# Reshaping a nanobody against RuvC

The starting design is a 113-residue nanobody that sits against strands, a helix and nearby loops of its target, the bacterial crossover junction endodeoxyribonuclease RuvC.

Target: MLTLGIDPGLARIGYGVVSSDGDTVALLDYGCLETHPGTPYPDRLKYIYDSVRRLVRRYKPDAVALESLFFFRNARTVMKVSEARGVIVLAIGTCHVPAFEYTPQQVKQAVSSYGMESKKNVEIAVRQILGVEEHITPDDTADAIAIALCHTFTGAYREAVLAEETDDCSD

Starting binder: DVQLQASGGGSVQAGGSLRLSCVASQNISSFNSMGWYRQVPGSQRERVALIWKDRSVYAGSVEGRFTISRDNAKNSIYLQMNNLKPEDSAVYYCRALRTRTYWGQGTQVTVSS

The predicted pose of the binder on its target:
Amino acid sequence: MLTLGIDPGLARIGYGVVSSDGDTVALLDYGCLETHPGTPYPDRLKYIYDSVRRLVRRYKPDAVALESLFFFRNARTVMKVSEARGVIVLAIGTCHVPAFEYTPQQVKQAVSSYGMESKKNVEIAVRQILGVEEHITPDDTADAIAIALCHTFTGAYREAVLAEETDDCSD
Amino acid sequence: DVQLQASGGGSVQAGGSLRLSCVASQNISSFNSMGWYRQVPGSQRERVALIWKDRSVYAGSVEGRFTISRDNAKNSIYLQMNNLKPEDSAVYYCRALRTRTYWGQGTQVTVSS
Repeated sequence: MLTLGIDPGLARIGYGVVSSDGDTVALLDYGCLETHPGTPYPDRLKYIYDSVRRLVRRYKPDAVALESLFFFRNARTVMKVSEARGVIVLAIGTCHVPAFEYTPQQVKQAVSSYGMESKKNVEIAVRQILGVEEHITPDDTADAIAIALCHTFTGAYREAVLAEETDDCSD
Repeated sequence: DVQLQASGGGSVQAGGSLRLSCVASQNISSFNSMGWYRQVPGSQRERVALIWKDRSVYAGSVEGRFTISRDNAKNSIYLQMNNLKPEDSAVYYCRALRTRTYWGQGTQVTVSS
């Protein structure tokens, strides 16, 4: 299973590509898309749309994982991030790939037992799970990898539940 | 430690072909992925191609013209570059990912119009 994790945003959009065979997980690639604050807002959204479509077409993932928007920092900031997130979801939809949403708490819980503290804790957890010795920067990229891992572990959990049912889908 | 030795760069006219090679000092099946990146002066490195297991992916600008492959017996990956264009001129870097990112020294590709 190949999962593309995306940390939605306007100025920076982190992404991570994780594969799993049910027993092991591997980080295949990661990066960060950026838009310029000086660029007109509609052009920033168009760039995000085009870039996300290119990512999905490039990696051909089985699923795209996104973080849900739960906590408001600033009403105006939240609205623009929500609009950018809507554009990301639309771009994914045009590629006919399943998209899944996870709360920040679900993501953090899936990759560590630590609370909702600094992004450094998420980055450390991601590195420990994946056996990565180098720092993963920027934080948006580490967050996107964590989102991909969250979906990967939920998929593994789903498969374990199906295996426990001993479903004889031999038909 | 892991060392990656990239080679096969050179000068070629537009429409020509080159084949890049990258030899690893360790078994390449141990890496999660390997690939090729390129960089022109003053720009960030850009992904060209990535390979893992039996899958490969490409940047849109090179799709259909470039082919990445690997040979586990020779601990090598290759980039076959066909129908080269002046905008393909760059330093090409081999990359491998496992517990960390490993980079080769790079090999210059120059395409003249």

Numbering is sequential along each chain, not by an antibody scheme. The binder's N32, S33, L50, W52 and L97 cover the target strand A26 to D29, while its Y37, R47 and R95 make polar contacts with D29. Binder V57 rests on the target's helical R58 and Y59, and CDR3 residues T99 to T101 follow the target loop at E133 and E134.

All structures and binding changes here are predicted rather than measured.

## R95->N

Does R95->N make this binder stickier to RuvC? Yes, it is predicted to be stickier, and it becomes the current lead.

This CDR3 position gives up its salt bridge to target D29. Binder R47 loses hydrogen bonds to target Y15 and Y30 but trades a like-charge encounter with target R58 for packing, and binder L50 gains target Y59. That rearrangement may outweigh the lost bonds.

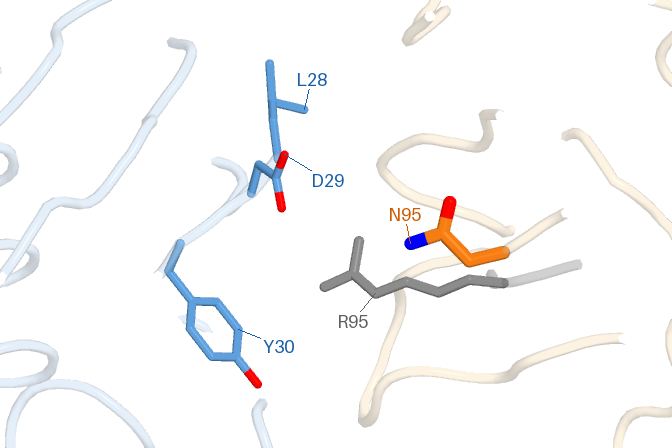
R95->N beside target L28, D29 and Y30, with the old side chain gray, the new one orange and target residues blue. Here and below, any dashes link polar atoms that lie close in one sampled model; some don't hold up in repeat predictions, and the text doesn't count them.

## L97->F/R98->Y

Is L97->F/R98->Y harmful or helpful? Very harmful, the prediction suggests.

In CDR3, L97 lies against target L27 and L28, while R98 only grazes G131 and V132. The mutant cannot be placed reliably. A rigid ring may fit the leucine's site poorly, but neither substitution is tested alone.

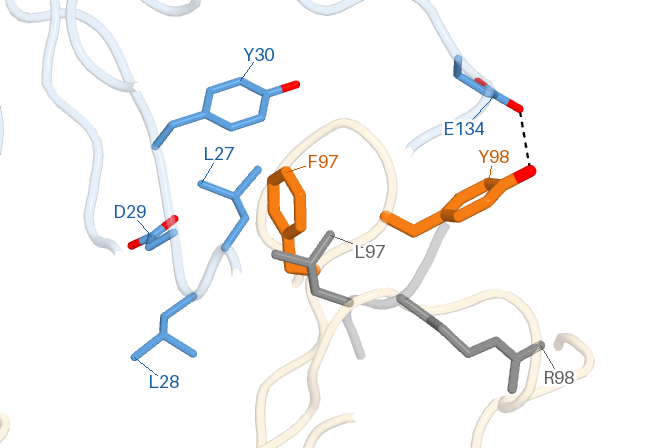
L97->F/R98->Y with target L27 to Y30 and E134.

## S33->Y/R100->F/T101->H

Does S33->Y/R100->F/T101->H improve binding? No, predicted binding is far worse.

In the current lead, S33 of CDR1 hydrogen-bonds to the backbone of target L28, while R100 packs against target E134 and T101 hydrogen-bonds to it. Three rings could disrupt both patches, though no dependable complex emerges to show how.

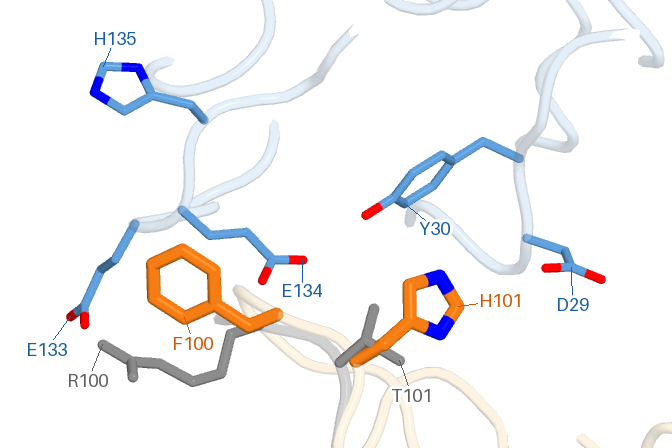
T101->H and R100->F, overlaid on the earlier pose, near target Y30, E133 and E134.

## S33->G/W52->F/T101->V

True or false: S33->G/W52->F/T101->V boosts affinity? False; computed affinity drops sharply.

Glycine and valine lack the hydroxyls that can bond to target L28 and E134. In CDR2, phenylalanine offers less surface than tryptophan to target L2 and L28. Any of these losses might explain why the mutant has no clear binding position.

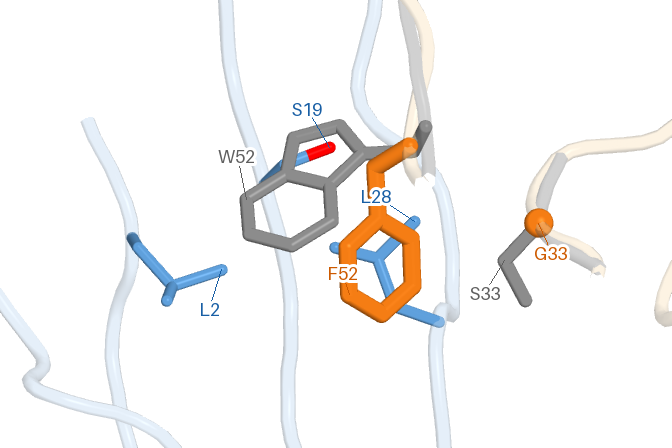
W52->F and S33->G, overlaid on the earlier pose, with target L2, S19 and L28.

## L50->I/V57->K/L97->V

Is the binder stickier with L50->I/V57->K/L97->V? No, it is modelled as far less sticky, and its placement becomes uncertain.

Binder L50 and V57 touch target Y59, and L97 covers target L27 and L28. Branching nearer the backbone reshapes two of these nonpolar contacts, and lysine brings charge to the third. Their effects cannot be separated.

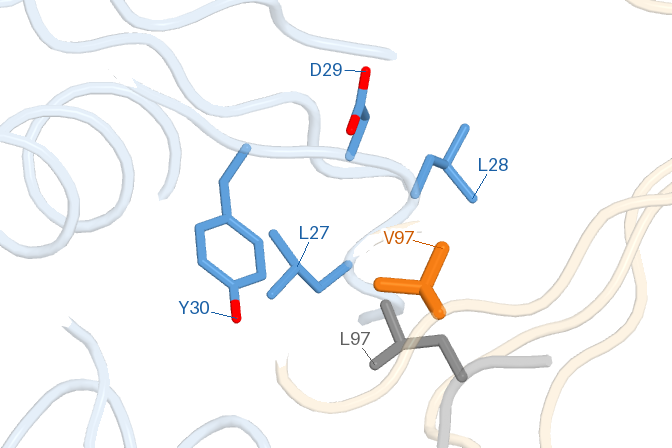
L97->V beside target L27 to Y30.

## L97->A/R100->K

Does L97->A/R100->K help or harm? It apparently does great harm to predicted binding.

Alanine removes most of the side chain that meets target L27 and L28, while lysine keeps the charge beside target E134. Lost hydrophobic packing is a plausible cause, but there is no trustworthy structure, and lysine may contribute.

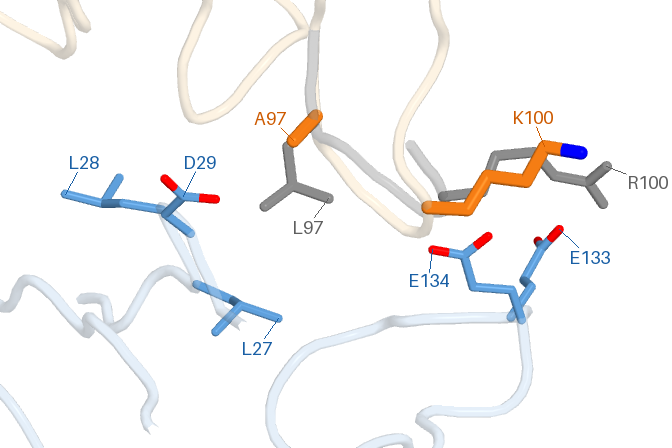
L97->A/R100->K, overlaid on the earlier pose, near target L27, L28 and E134.

## Y58->E/T99->R

Does Y58->E/T99->R improve binding? No, it makes computed binding worse.

Binder R99 keeps threonine's backbone hydrogen bond and packing with target E133 and adds a salt bridge. However, binder position 58 stops brushing the target helix, V57 loses target Y59, and framework E63 loses its salt bridge to target K60. Those losses seem to exceed the gain.

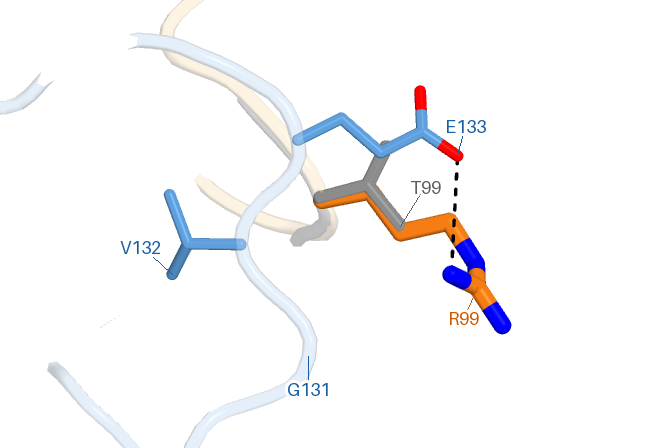
T99->R beside target G131, V132 and E133.

## V57->S

True or false: V57->S raises affinity? False; predicted affinity falls steeply.

This CDR2 valine leans on the ring of target Y59. Serine is smaller and polar, probably a poor partner for that surface, and this substitution alone leaves the binder without a convincing fit.

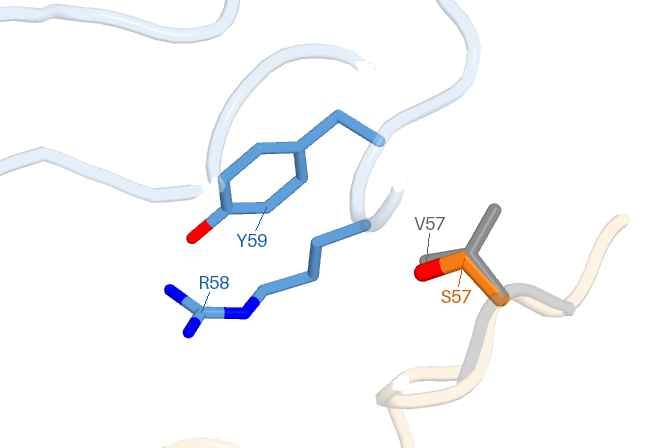
V57->S, overlaid on the earlier pose, with target R58 and Y59.

## V57->I

Does V57->I make the binder stickier? No, it is expected to be far less sticky.

Isoleucine stays hydrophobic and adds just one carbon, yet the mutant finds no reliable placement. Space beside target Y59 may be tight, making size as important as polarity.

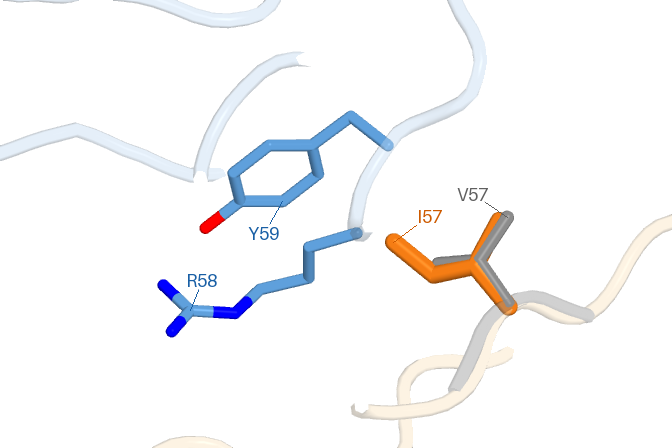
V57->I, overlaid on the earlier pose, with target R58 and Y59.

## R98->Q

Is R98->Q harmful or helpful? Harmful, going by the prediction.

Both side chains only skim target G131 and V132. The binder loses a positive charge, but the contacts do not explain the decline.

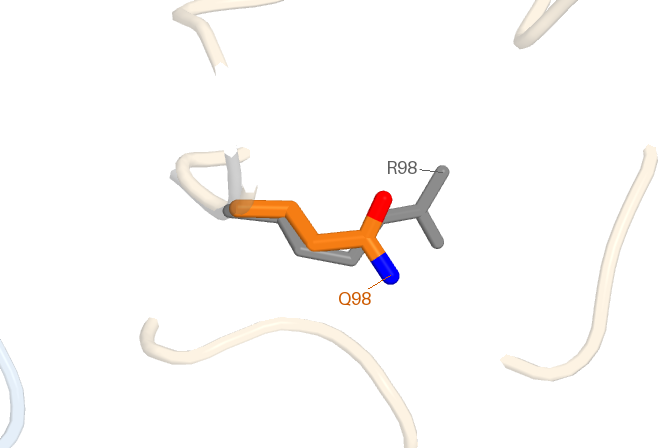
R98->Q, with no target residue near enough to draw.

## V57->A/A59->I

Does V57->A/A59->I improve binding? Yes, predicted binding improves, and this mutant, which retains N95, becomes the current lead.

Binder A57 touches both R58 and Y59 of the target, where valine reaches only Y59. Binder I59 adds packing against target R58 from a previously idle position. A small nonpolar residue may let CDR2 settle while its larger neighbour extends the contact, although the credit belongs to the pair.

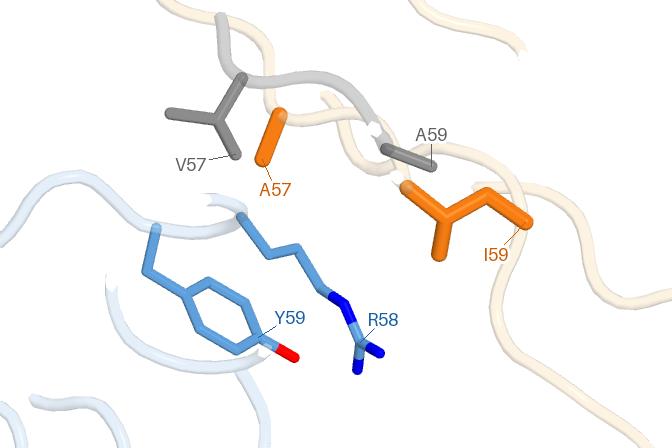
V57->A/A59->I with target R58 and Y59.

## T99->K

True or false: T99->K boosts affinity? False; computed affinity stays about level, and the current lead stands.

Lysine preserves the backbone hydrogen bond and packing with target E133 and adds a salt bridge. The cost of drawing charged groups out of water may cancel their attraction.

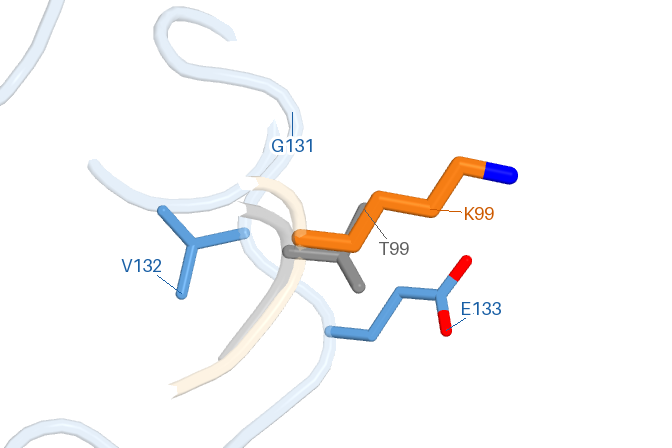
T99->K beside target G131, V132 and E133.

## S29->D/R98->G/T99->K

Is the binder stickier with S29->D/R98->G/T99->K? Yes, it is modelled as stickier, and all three substitutions join the current lead.

Binder position 29 in CDR1 makes no lasting contact before or after. G98 grazes only target V132, and K99 again bridges to target E133. Since lysine alone is neutral, the gain seems to need at least one of the others, perhaps through glycine's backbone freedom. The contacts leave this open.

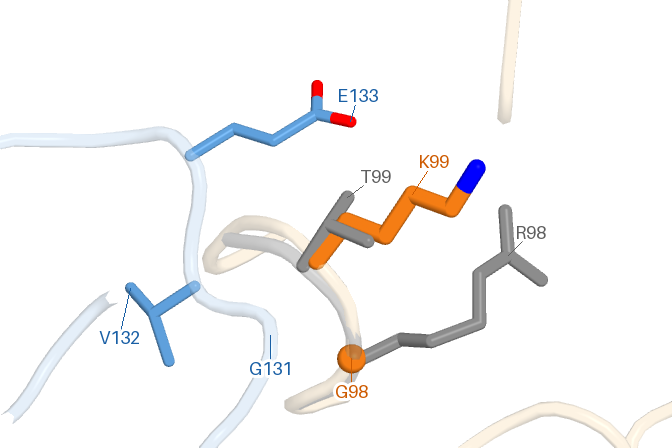
T99->K and R98->G with target G131, V132 and E133.

## S33->G/T101->S

Does S33->G/T101->S help or harm? It appears to harm predicted binding severely.

G33 loses serine's hydrogen bond and packing with target L28. S101 keeps the backbone bond to target E134 but loses the side-chain bond, despite having a hydroxyl. Binder A57 also leaves target Y59, and R47 nears the like charge of target R58, suggesting a wider shift.

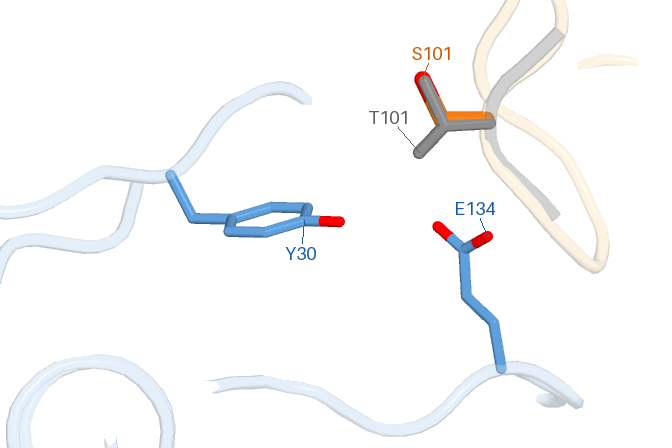
T101->S with target Y30 and E134.

## S33->T/L97->A/R100->Y

Does S33->T/L97->A/R100->Y improve binding? No, modelled binding is much worse, with no credible complex.

All three positions carry contacts: S33 with target L28, R100 with E134, and L97 with L27, L28 and now Y30. Trimming the leucine is again a suspect, though not an isolated one.

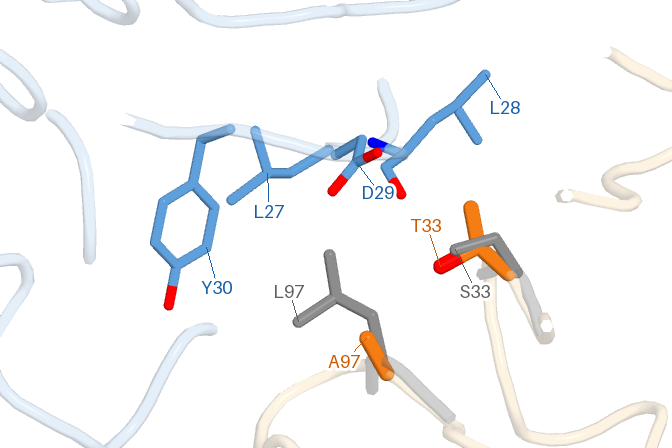
L97->A and S33->T, overlaid on the earlier pose, near target L27 to Y30.

## S33->R

True or false: S33->R raises affinity? False; predicted affinity is roughly unchanged, so serine stays.

Arginine keeps the hydrogen bond and packing with target L28 and adds a salt bridge to target D29. Binder R47 regains its hydrogen bonds but approaches the positive target R58, while L97 loses target Y30 and K99 its salt bridge. Gains and losses seem to balance.

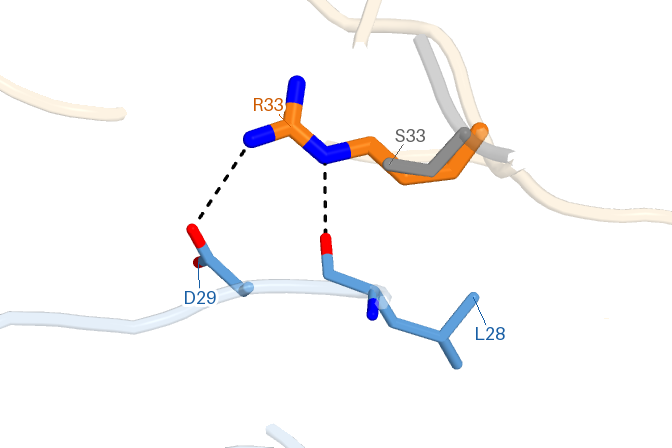
S33->R beside target L28 and D29.

## What RuvC wants from a binder

The best design carries S29->D/V57->A/A59->I/R95->N/R98->G/T99->K. It is predicted to bind far better than the start, with a confidently modelled interface.

Final binder: DVQLQASGGGSVQAGGSLRLSCVASQNIDSFNSMGWYRQVPGSQRERVALIWKDRSAYIGSVEGRFTISRDNAKNSIYLQMNNLKPEDSAVYYCNALGKRTYWGQGTQVTVSS

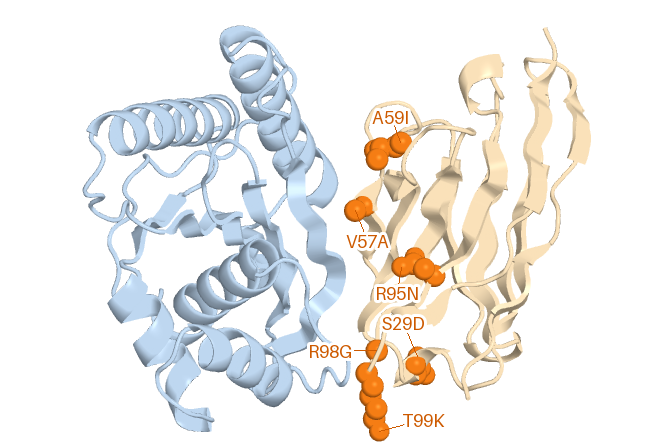
The final complex, with the target pale blue, the binder pale orange and the substituted side chains as orange spheres.

Along the target strand, the predictions favor hydrophobic cover from binder L50, W52 and L97, with N32 and S33 hydrogen-bonding to the target backbone. Arginine also serves at 33. Binder R47 pairs with target D29, and asparagine is preferred to a second arginine at 95.

At the target helix, they favor a small nonpolar residue at binder 57 paired with isoleucine at 59, while E63 bridges to target K60. At the acidic target loop, they favor backbone hydrogen bonds from binder 99 and 101, packing from R100 and the threonine side chain at 101.

They argue against serine or isoleucine at binder 57 and glutamine at 98. Every mutant replacing L97, R100 or T101 also fares badly, although always alongside other substitutions. An added salt bridge is not enough by itself to raise predicted affinity here.